# Mutations in a minibinder against endoribonuclease YbeY

The binder covers a β-sheet edge, with its neighboring helices and loops, on endoribonuclease YbeY from Candidatus Zambryskibacteria. This surface combines exposed backbone, hydrophobic patches and charged side chains. The 69-residue binder meets it with one strand, two helices and their connecting loops.

Target sequence: MKNQVITPRRNTFSIPFTNLKNTVLGRKFELSLVFIDDRLSRRLNSTYRGKNKPTNVLSFPLSFKSGEIFIDLITARKETKKFDMTLKKLVTFLFIHGLLHLKGMAHGDTMERAEKKLLHDTPNRSRHRYRNFSNQGSHSRRGH

Starting binder sequence: QPSEDGLTIYVVNSAESYRQYREAIAERMRALGLPPPPPPPIYSVEELSPEELEEVRREIDELLAELEE

Backbone model:
Amino acid sequence: MKNQVITPRRNTFSIPFTNLKNTVLGRKFELSLVFIDDRLSRRLNSTYRGKNKPTNVLSFPLSFKSGEIFIDLITARKETKKFDMTLKKLVTFLFIHGLLHLKGMAHGDTMERAEKKLLHDTPNRSRHRYRNFSNQGSHSRRGH
Amino acid sequence: QPSEDGLTIYVVNSAESYRQYREAIAERMRALGLPPPPPPPIYSVEELSPEELEEVRREIDELLAELEE
């Protein structure tokens, strides 16, 4: 196999990724949005979440001002019926979810409410299904 | 506009392109004065054959085109 140089892809998509990122994380935050396949998403999901299956979105902080969002388009396409969304709307929702995770918002009603506001409508939400994490990533860590 | 306002978009569809992506991230973190990222996660013990790589790339390109509409 030949060595390939990865060239960043131009943002020609109809989804306003840059505007959404700037709204949630600010212009100075360095974000990589990475479209991946099922094999890589399964590998990452297994390594970091202990689940041996593909997943539609993963996000990882790299520093306080940088991070990455991985979206598995193949899995997302398979899940459009489950979410009752077009592929474009589902990818937008998954991207927003990744942004809010990087911002350090805890799972729960607050995160779900922010996702709905940014997406403008969510016809089929389940508020009762989020995982409960203690809020450890915020600046309130200092105990003031 | 590409890379504007600190957003970069990548397509990664093989173990080799993932390694190249990690190197690009390491370079960017160095340019920002940040420590390098942790080592890449253990990638799948199987790599796609050249034929499988081409099929996956084609499928991803089709889905990306759908998003551009």

All structures and binding effects here are model predictions, and experiments might show something different. Each trial is made on, and compared with, the running best, which is initially the starting binder.

## Trial 1: Leu63Phe and Glu66Arg

The binder is changed by Leu63Phe and Glu66Arg, and what follows is a large predicted impairment of binding. In the second helix, Leu63 rests against target Leu73, Ile74 and Arg77, while Glu66 forms a salt bridge with that arginine. The variant cannot be placed reliably on the target. Crowding and charge repulsion are both plausible causes, and neither mutation is kept.

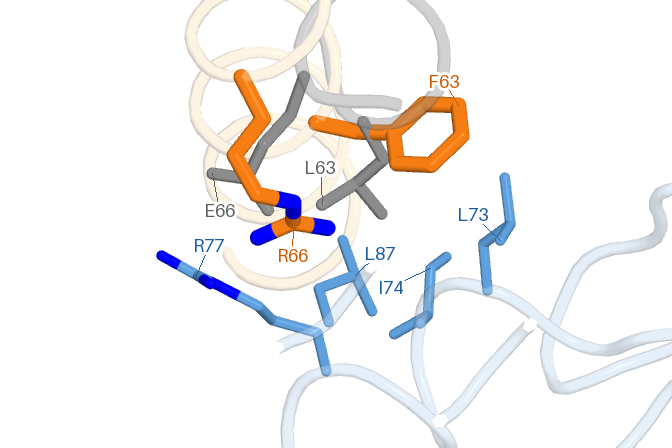
Leu63Phe and Glu66Arg overlaid on the earlier pose, with old side chains gray, new ones orange, and target Leu73, Ile74, Arg77 and Leu87 blue. Throughout, dashed lines are the polar contacts of just the one model drawn; some don't hold up in repeat predictions, and the text doesn't count them.

## Trial 2: Glu16Leu and Tyr21Phe

Per the model, Glu16Leu with Tyr21Phe probably impairs recognition severely. In the first helix, Glu16 has no stable contact, whereas Tyr21 lies against target Ser32, Val34 and Phe70 and hydrogen-bonds to target Glu68. Losing the tyrosine hydroxyl may matter, but the mutations are not separated and the variant's position is uncertain. Both are dropped.

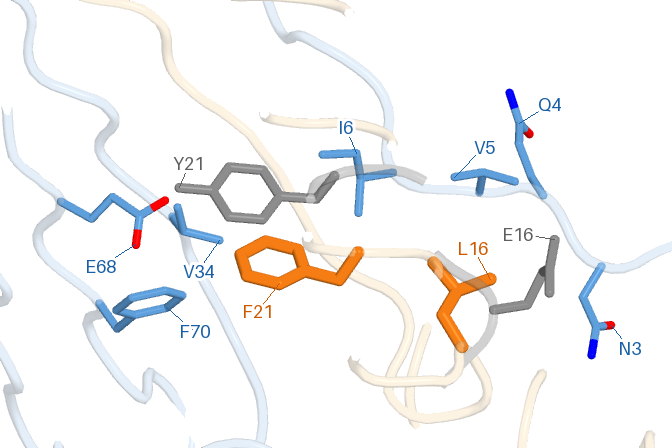
Glu16Leu and Tyr21Phe, with target residues including Ile6, Val34, Glu68 and Phe70.

## Trial 3: Ala24Gln

As far as predicted binding goes, Ala24Gln is beneficial. The first-helix alanine has no lasting contact, but glutamine reaches target Ile6 and hydrogen-bonds to its backbone. Binder Gln20 also gains contact with target Val5. The longer polar side chain seems to suit this exposed backbone, and the variant becomes the running best.

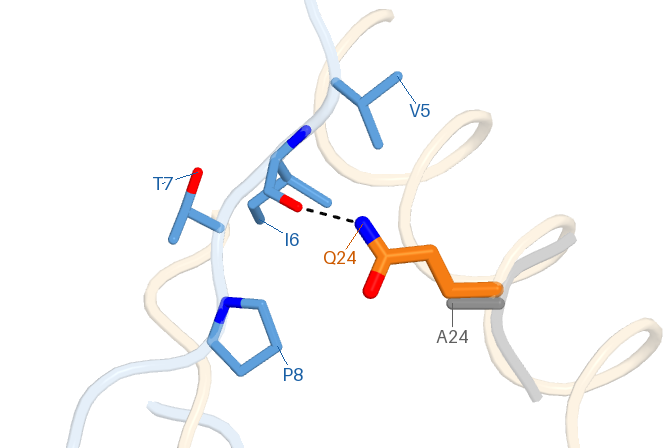
Ala24Gln with target Val5, Ile6, Thr7 and Pro8.

## Trial 4: Asn13Thr

Once Asn13Thr is in the sequence, affinity is expected to be higher. This loop residue just beyond the strand keeps its backbone hydrogen bond with target Arg39, while binder Leu34 newly meets target Lys65. The local contacts do not explain the gain. Thr13 joins Gln24 in the running best.

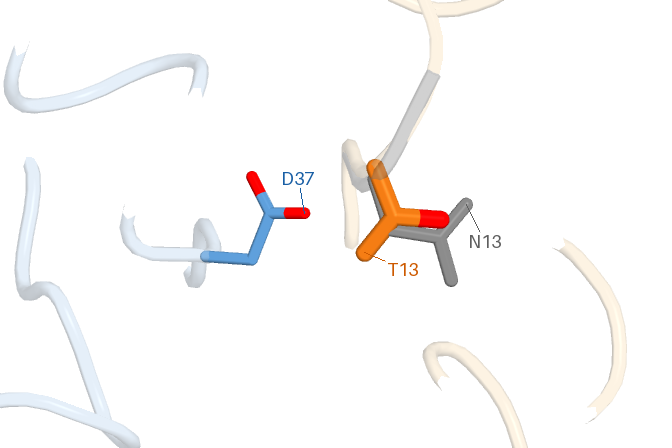
Asn13Thr with target Asp37.

## Trial 5: Asp61Tyr

Asp61Tyr, in the second helix, has a roughly neutral influence on modelled binding. Aspartate only grazes target Arg9 in the running best, whereas tyrosine lies against it. The added contact brings no clear benefit, so Asp61 stays.

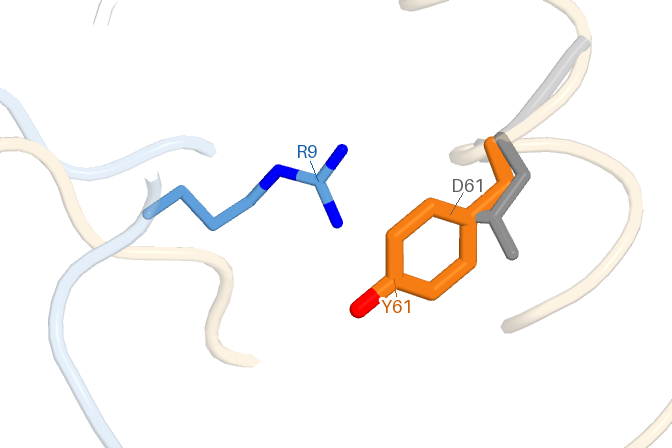
Asp61Tyr with target Arg9.

## Trial 6: Ile60Met

The binder is changed by Ile60Met, with no net effect predicted. From the second helix, methionine keeps isoleucine's contacts with target Leu73 and Ile74 and extends to Phe35 and Ile36. Losses elsewhere, including binder Thr13's bond to target Arg39, may offset this reach. Ile60 is retained.

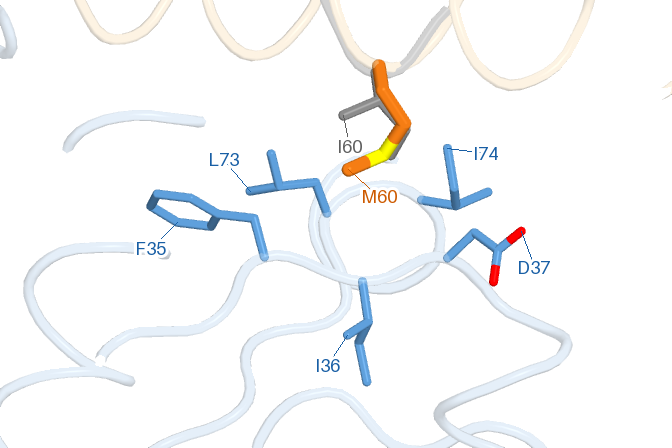
Ile60Met with target Phe35, Ile36, Asp37, Leu73 and Ile74.

## Trial 7: Tyr10Ile

The model indicates that Tyr10Ile probably impairs recognition greatly. On the binder's strand, tyrosine covers target Ile6, Pro8 and Val34. Isoleucine preserves the backbone pairing with target Leu33 and Phe35 but covers only Ile6, and binder Gln24 loses its hydrogen bond. The broad ring apparently spans a surface that a compact side chain cannot, and Tyr10 stays.

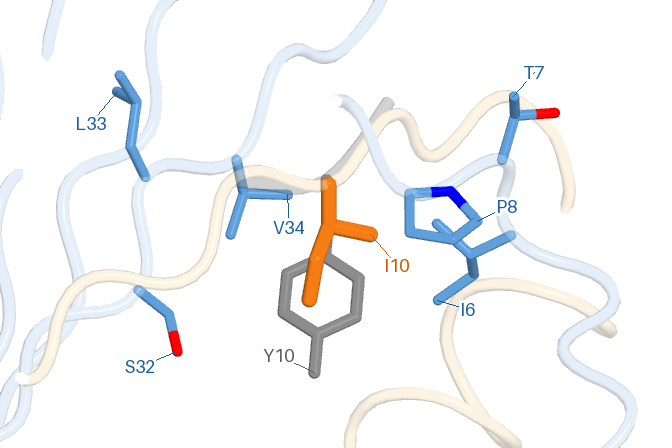
Tyr10Ile with target Ile6, Pro8, Leu33 and Val34.

## Trial 8: Glu66Arg

For computed binding, Glu66Arg alone is detrimental. The salt bridge to target Arg77 gives way to two nearby positive charges, and contact with target Leu87 disappears. Repulsion is a likely contributor, and the mutation is rejected. The penalty is milder than in trial 1, suggesting that Leu63Phe also hurt there, although the backgrounds differ.

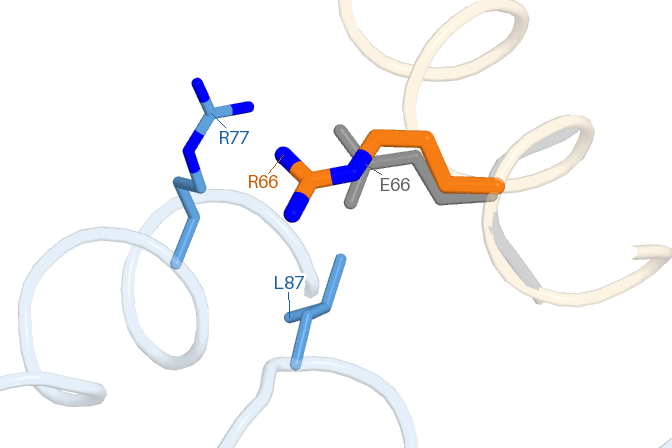
Glu66Arg with target Arg77 and Leu87.

## Trial 9: Ile9Glu

With Ile9Glu in the sequence, predicted affinity is lower. The strand isoleucine nestles among target Asn11, Phe13, Leu33 and Phe35 and pairs with the backbone of target Arg9. Glutamate retains only the Phe13 and Leu33 contacts. Placing a charge in this largely hydrophobic pocket is probably costly, so Ile9 remains.

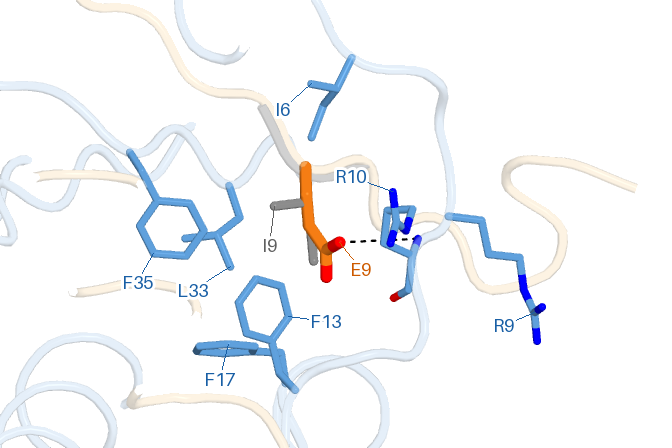
Ile9Glu with target Arg9, Phe13, Leu33 and Phe35.

## Trial 10: Glu66Lys

Glu66Lys, in the second helix, disfavors binding in the model. Lysine merely brushes target Leu87 and Lys88, and the bridge to target Arg77 is gone. Both positive replacements forfeit that pairing, which points to the value of glutamate's negative charge. Glu66 is kept.

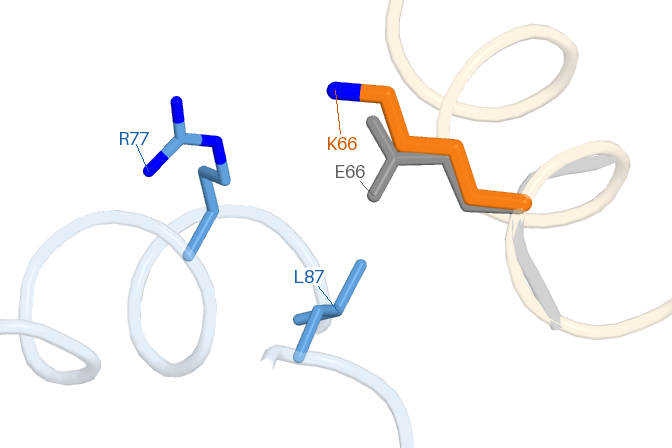
Glu66Lys with target Arg77 and Leu87.

## Trial 11: Pro41Asp and Ile60Leu

The binder receives Pro41Asp and Ile60Leu, and the predicted result is impaired binding. The loop proline touches target Thr47, whereas aspartate finds no consistent partner. Leucine at binder position 60 holds target Ile74 but loses Leu73. Either loss of packing, or a more flexible loop, could be responsible. Neither mutation is carried forward.

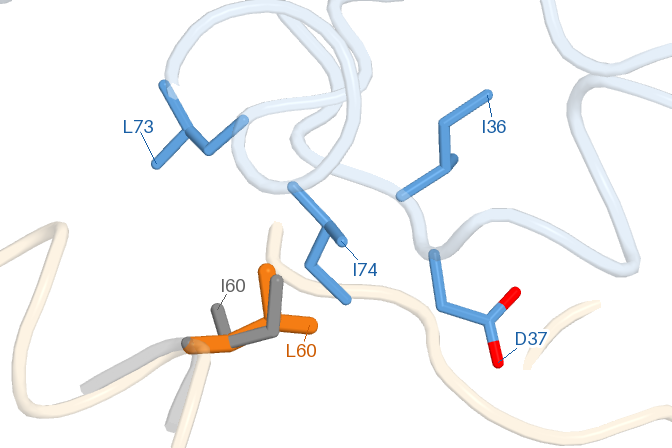
Ile60Leu with target Ile36, Asp37, Leu73 and Ile74.

## Trial 12: Arg22Lys and Glu46Trp

Per the model, Arg22Lys with Glu46Trp probably leaves recognition intact. Lysine preserves the first helix's salt bridge to target Glu68. In the loop, tryptophan trades a backbone hydrogen bond with target Arg39 for packing against Leu40 and Arg43, while some contacts elsewhere lapse. These effects may cancel, and the running best stands.

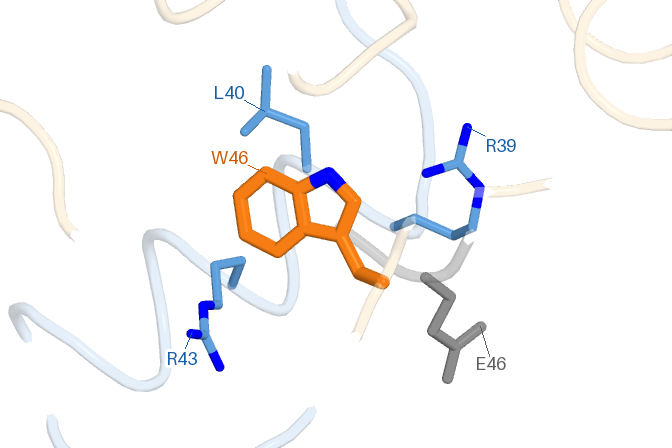
Glu46Trp with target Arg39, Leu40 and Arg43.

## Trial 13: Asp61Asn

As far as modelled binding goes, Asp61Asn is about neutral. Asparagine skims target Arg9 just as aspartate does. Together with the tyrosine result, this suggests that the charge here contributes little. The mutation is not adopted.

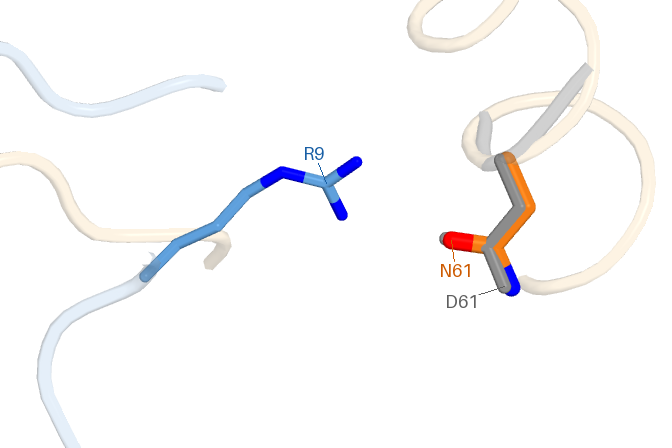
Asp61Asn with target Arg9.

## Trial 14: Met29Arg

Once Met29Arg is present, affinity is expected to be lower. Like the first-helix methionine, arginine lies against target Leu62, and it adds hydrogen bonds to that residue's backbone and to target Ser66. However, binder Pro2, Leu34 and Glu46 lose contacts. The new bonds may not repay those losses or the cost of stripping water from a charge. Met29 stays.

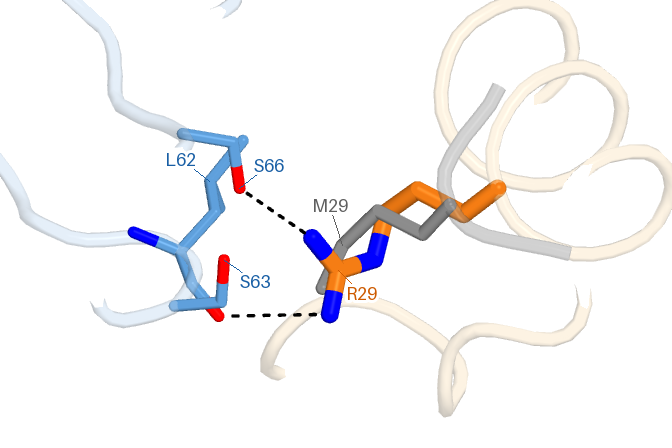
Met29Arg with target Leu62, Ser63 and Ser66.

## Trial 15: Thr8Val and Pro39Gln

Thr8Val in the strand, together with Pro39Gln in a loop, favors predicted binding. Valine keeps threonine's contact with target Pro8 and its backbone pairing with target Leu31 and Leu33. Binder residue 39 has no stable contact before or after, while binder Arg28 gains a hydrogen bond to target Ser32. A methyl in place of a hydroxyl may suit the nonpolar proline, but neither mutation is tested alone. Both enter the running best.

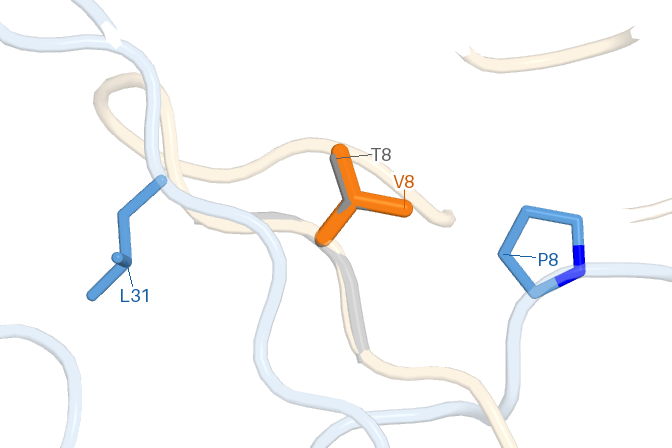
Thr8Val with target Pro8 and Leu31.

## Trial 16: Tyr21Lys

The binder is changed by Tyr21Lys, and computed binding is impaired. Lysine turns the hydrogen bond with target Glu68 into a salt bridge and still touches target Val34, but gives up Ser32 and Phe70. Charge pairing apparently cannot replace the ring's packing, and Tyr21 is retained.

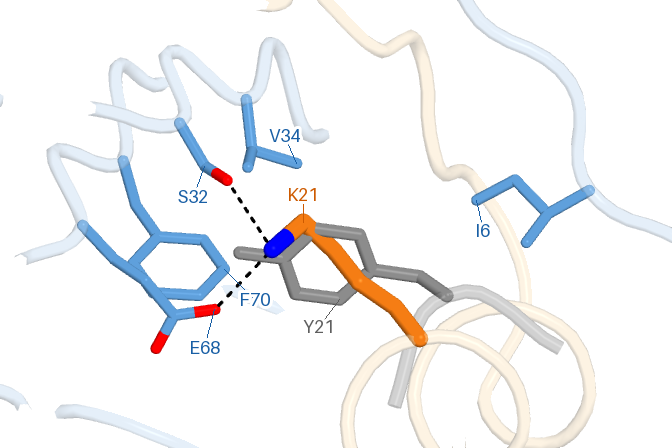
Tyr21Lys with target Ser32, Val34, Glu68 and Phe70.

## Trial 17: Val45Ile

According to the model, Val45Ile probably impairs recognition. This loop residue's contact moves from target Arg43 to Arg39. The extra bulk may shift the loop, though the contacts offer no clear explanation. Val45 remains.

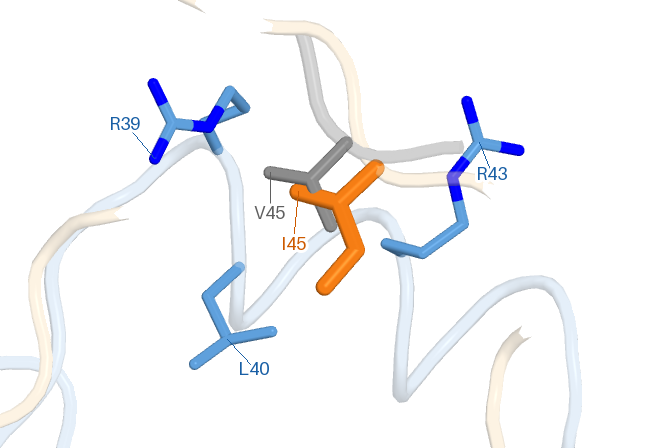
Val45Ile with target Arg39, Leu40 and Arg43.

## Trial 18: Tyr21Glu and Leu64Val

For predicted binding, Tyr21Glu with Leu64Val is strongly detrimental. Glutamate loses all of tyrosine's partners and touches target Ile6 instead, perhaps repelled by target Glu68. In the second helix, Leu64 reaches target Arg9, Phe13, Phe35 and Leu73, while the shorter valine reaches only Phe13. Both sites lose packing, so their shares are unknown. The pair is discarded.

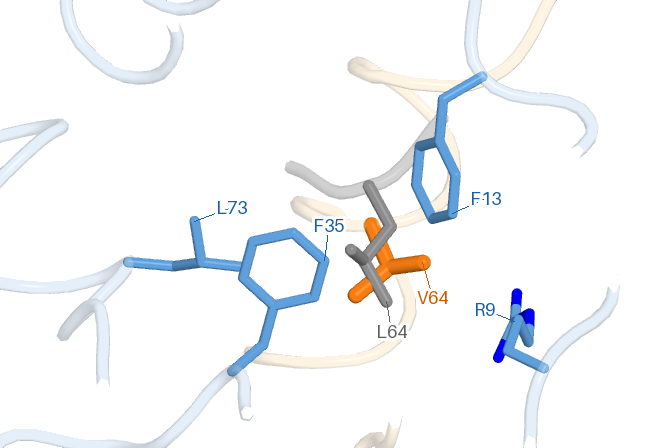
Leu64Val with target Arg9, Phe13, Phe35 and Leu73.

## The resulting design and the target's preferences

The best design overall comes from trial 15 and carries Thr8Val, Asn13Thr, Ala24Gln and Pro39Gln. It is predicted to bind far better than the start, with a confidently modelled interface.

Final binder sequence: QPSEDGLVIYVVTSAESYRQYREQIAERMRALGLPPPPQPPIYSVEELSPEELEEVRREIDELLAELEE

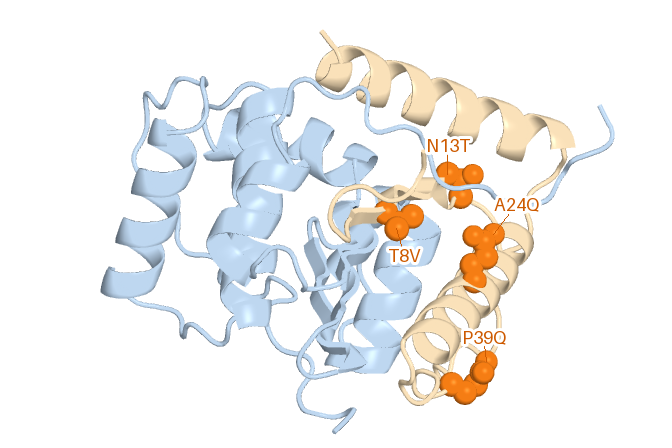
The final complex, with the target pale blue, the binder pale orange and side chains that differ from the start as orange spheres.

The predictions favor a binder strand that pairs with the target's backbone from Leu31 to Phe35, with hydrophobic Ile9 and aromatic Tyr10, followed by threonine at 13. Valine at 8 is supported only alongside Gln39. In the first helix, they favor tyrosine at 21 for packing and hydrogen bonding, glutamine at 24 to reach exposed backbone, and methionine over arginine at 29.

In the second helix, binder Ile60, Leu63, Leu64 and the untested Leu67 cover the hydrophobic patch around target Phe13, Phe35 and Leu73, while an acidic residue at 66 pairs with target Arg77. Binder position 61 tolerates both replacements tried, and position 60 accepts methionine.

The predictions argue against a negative charge at binder position 9, a positive charge at 66, loss of the rings at 10 and 21, and isoleucine at 45. They also caution against trading established packing for extra polar contacts.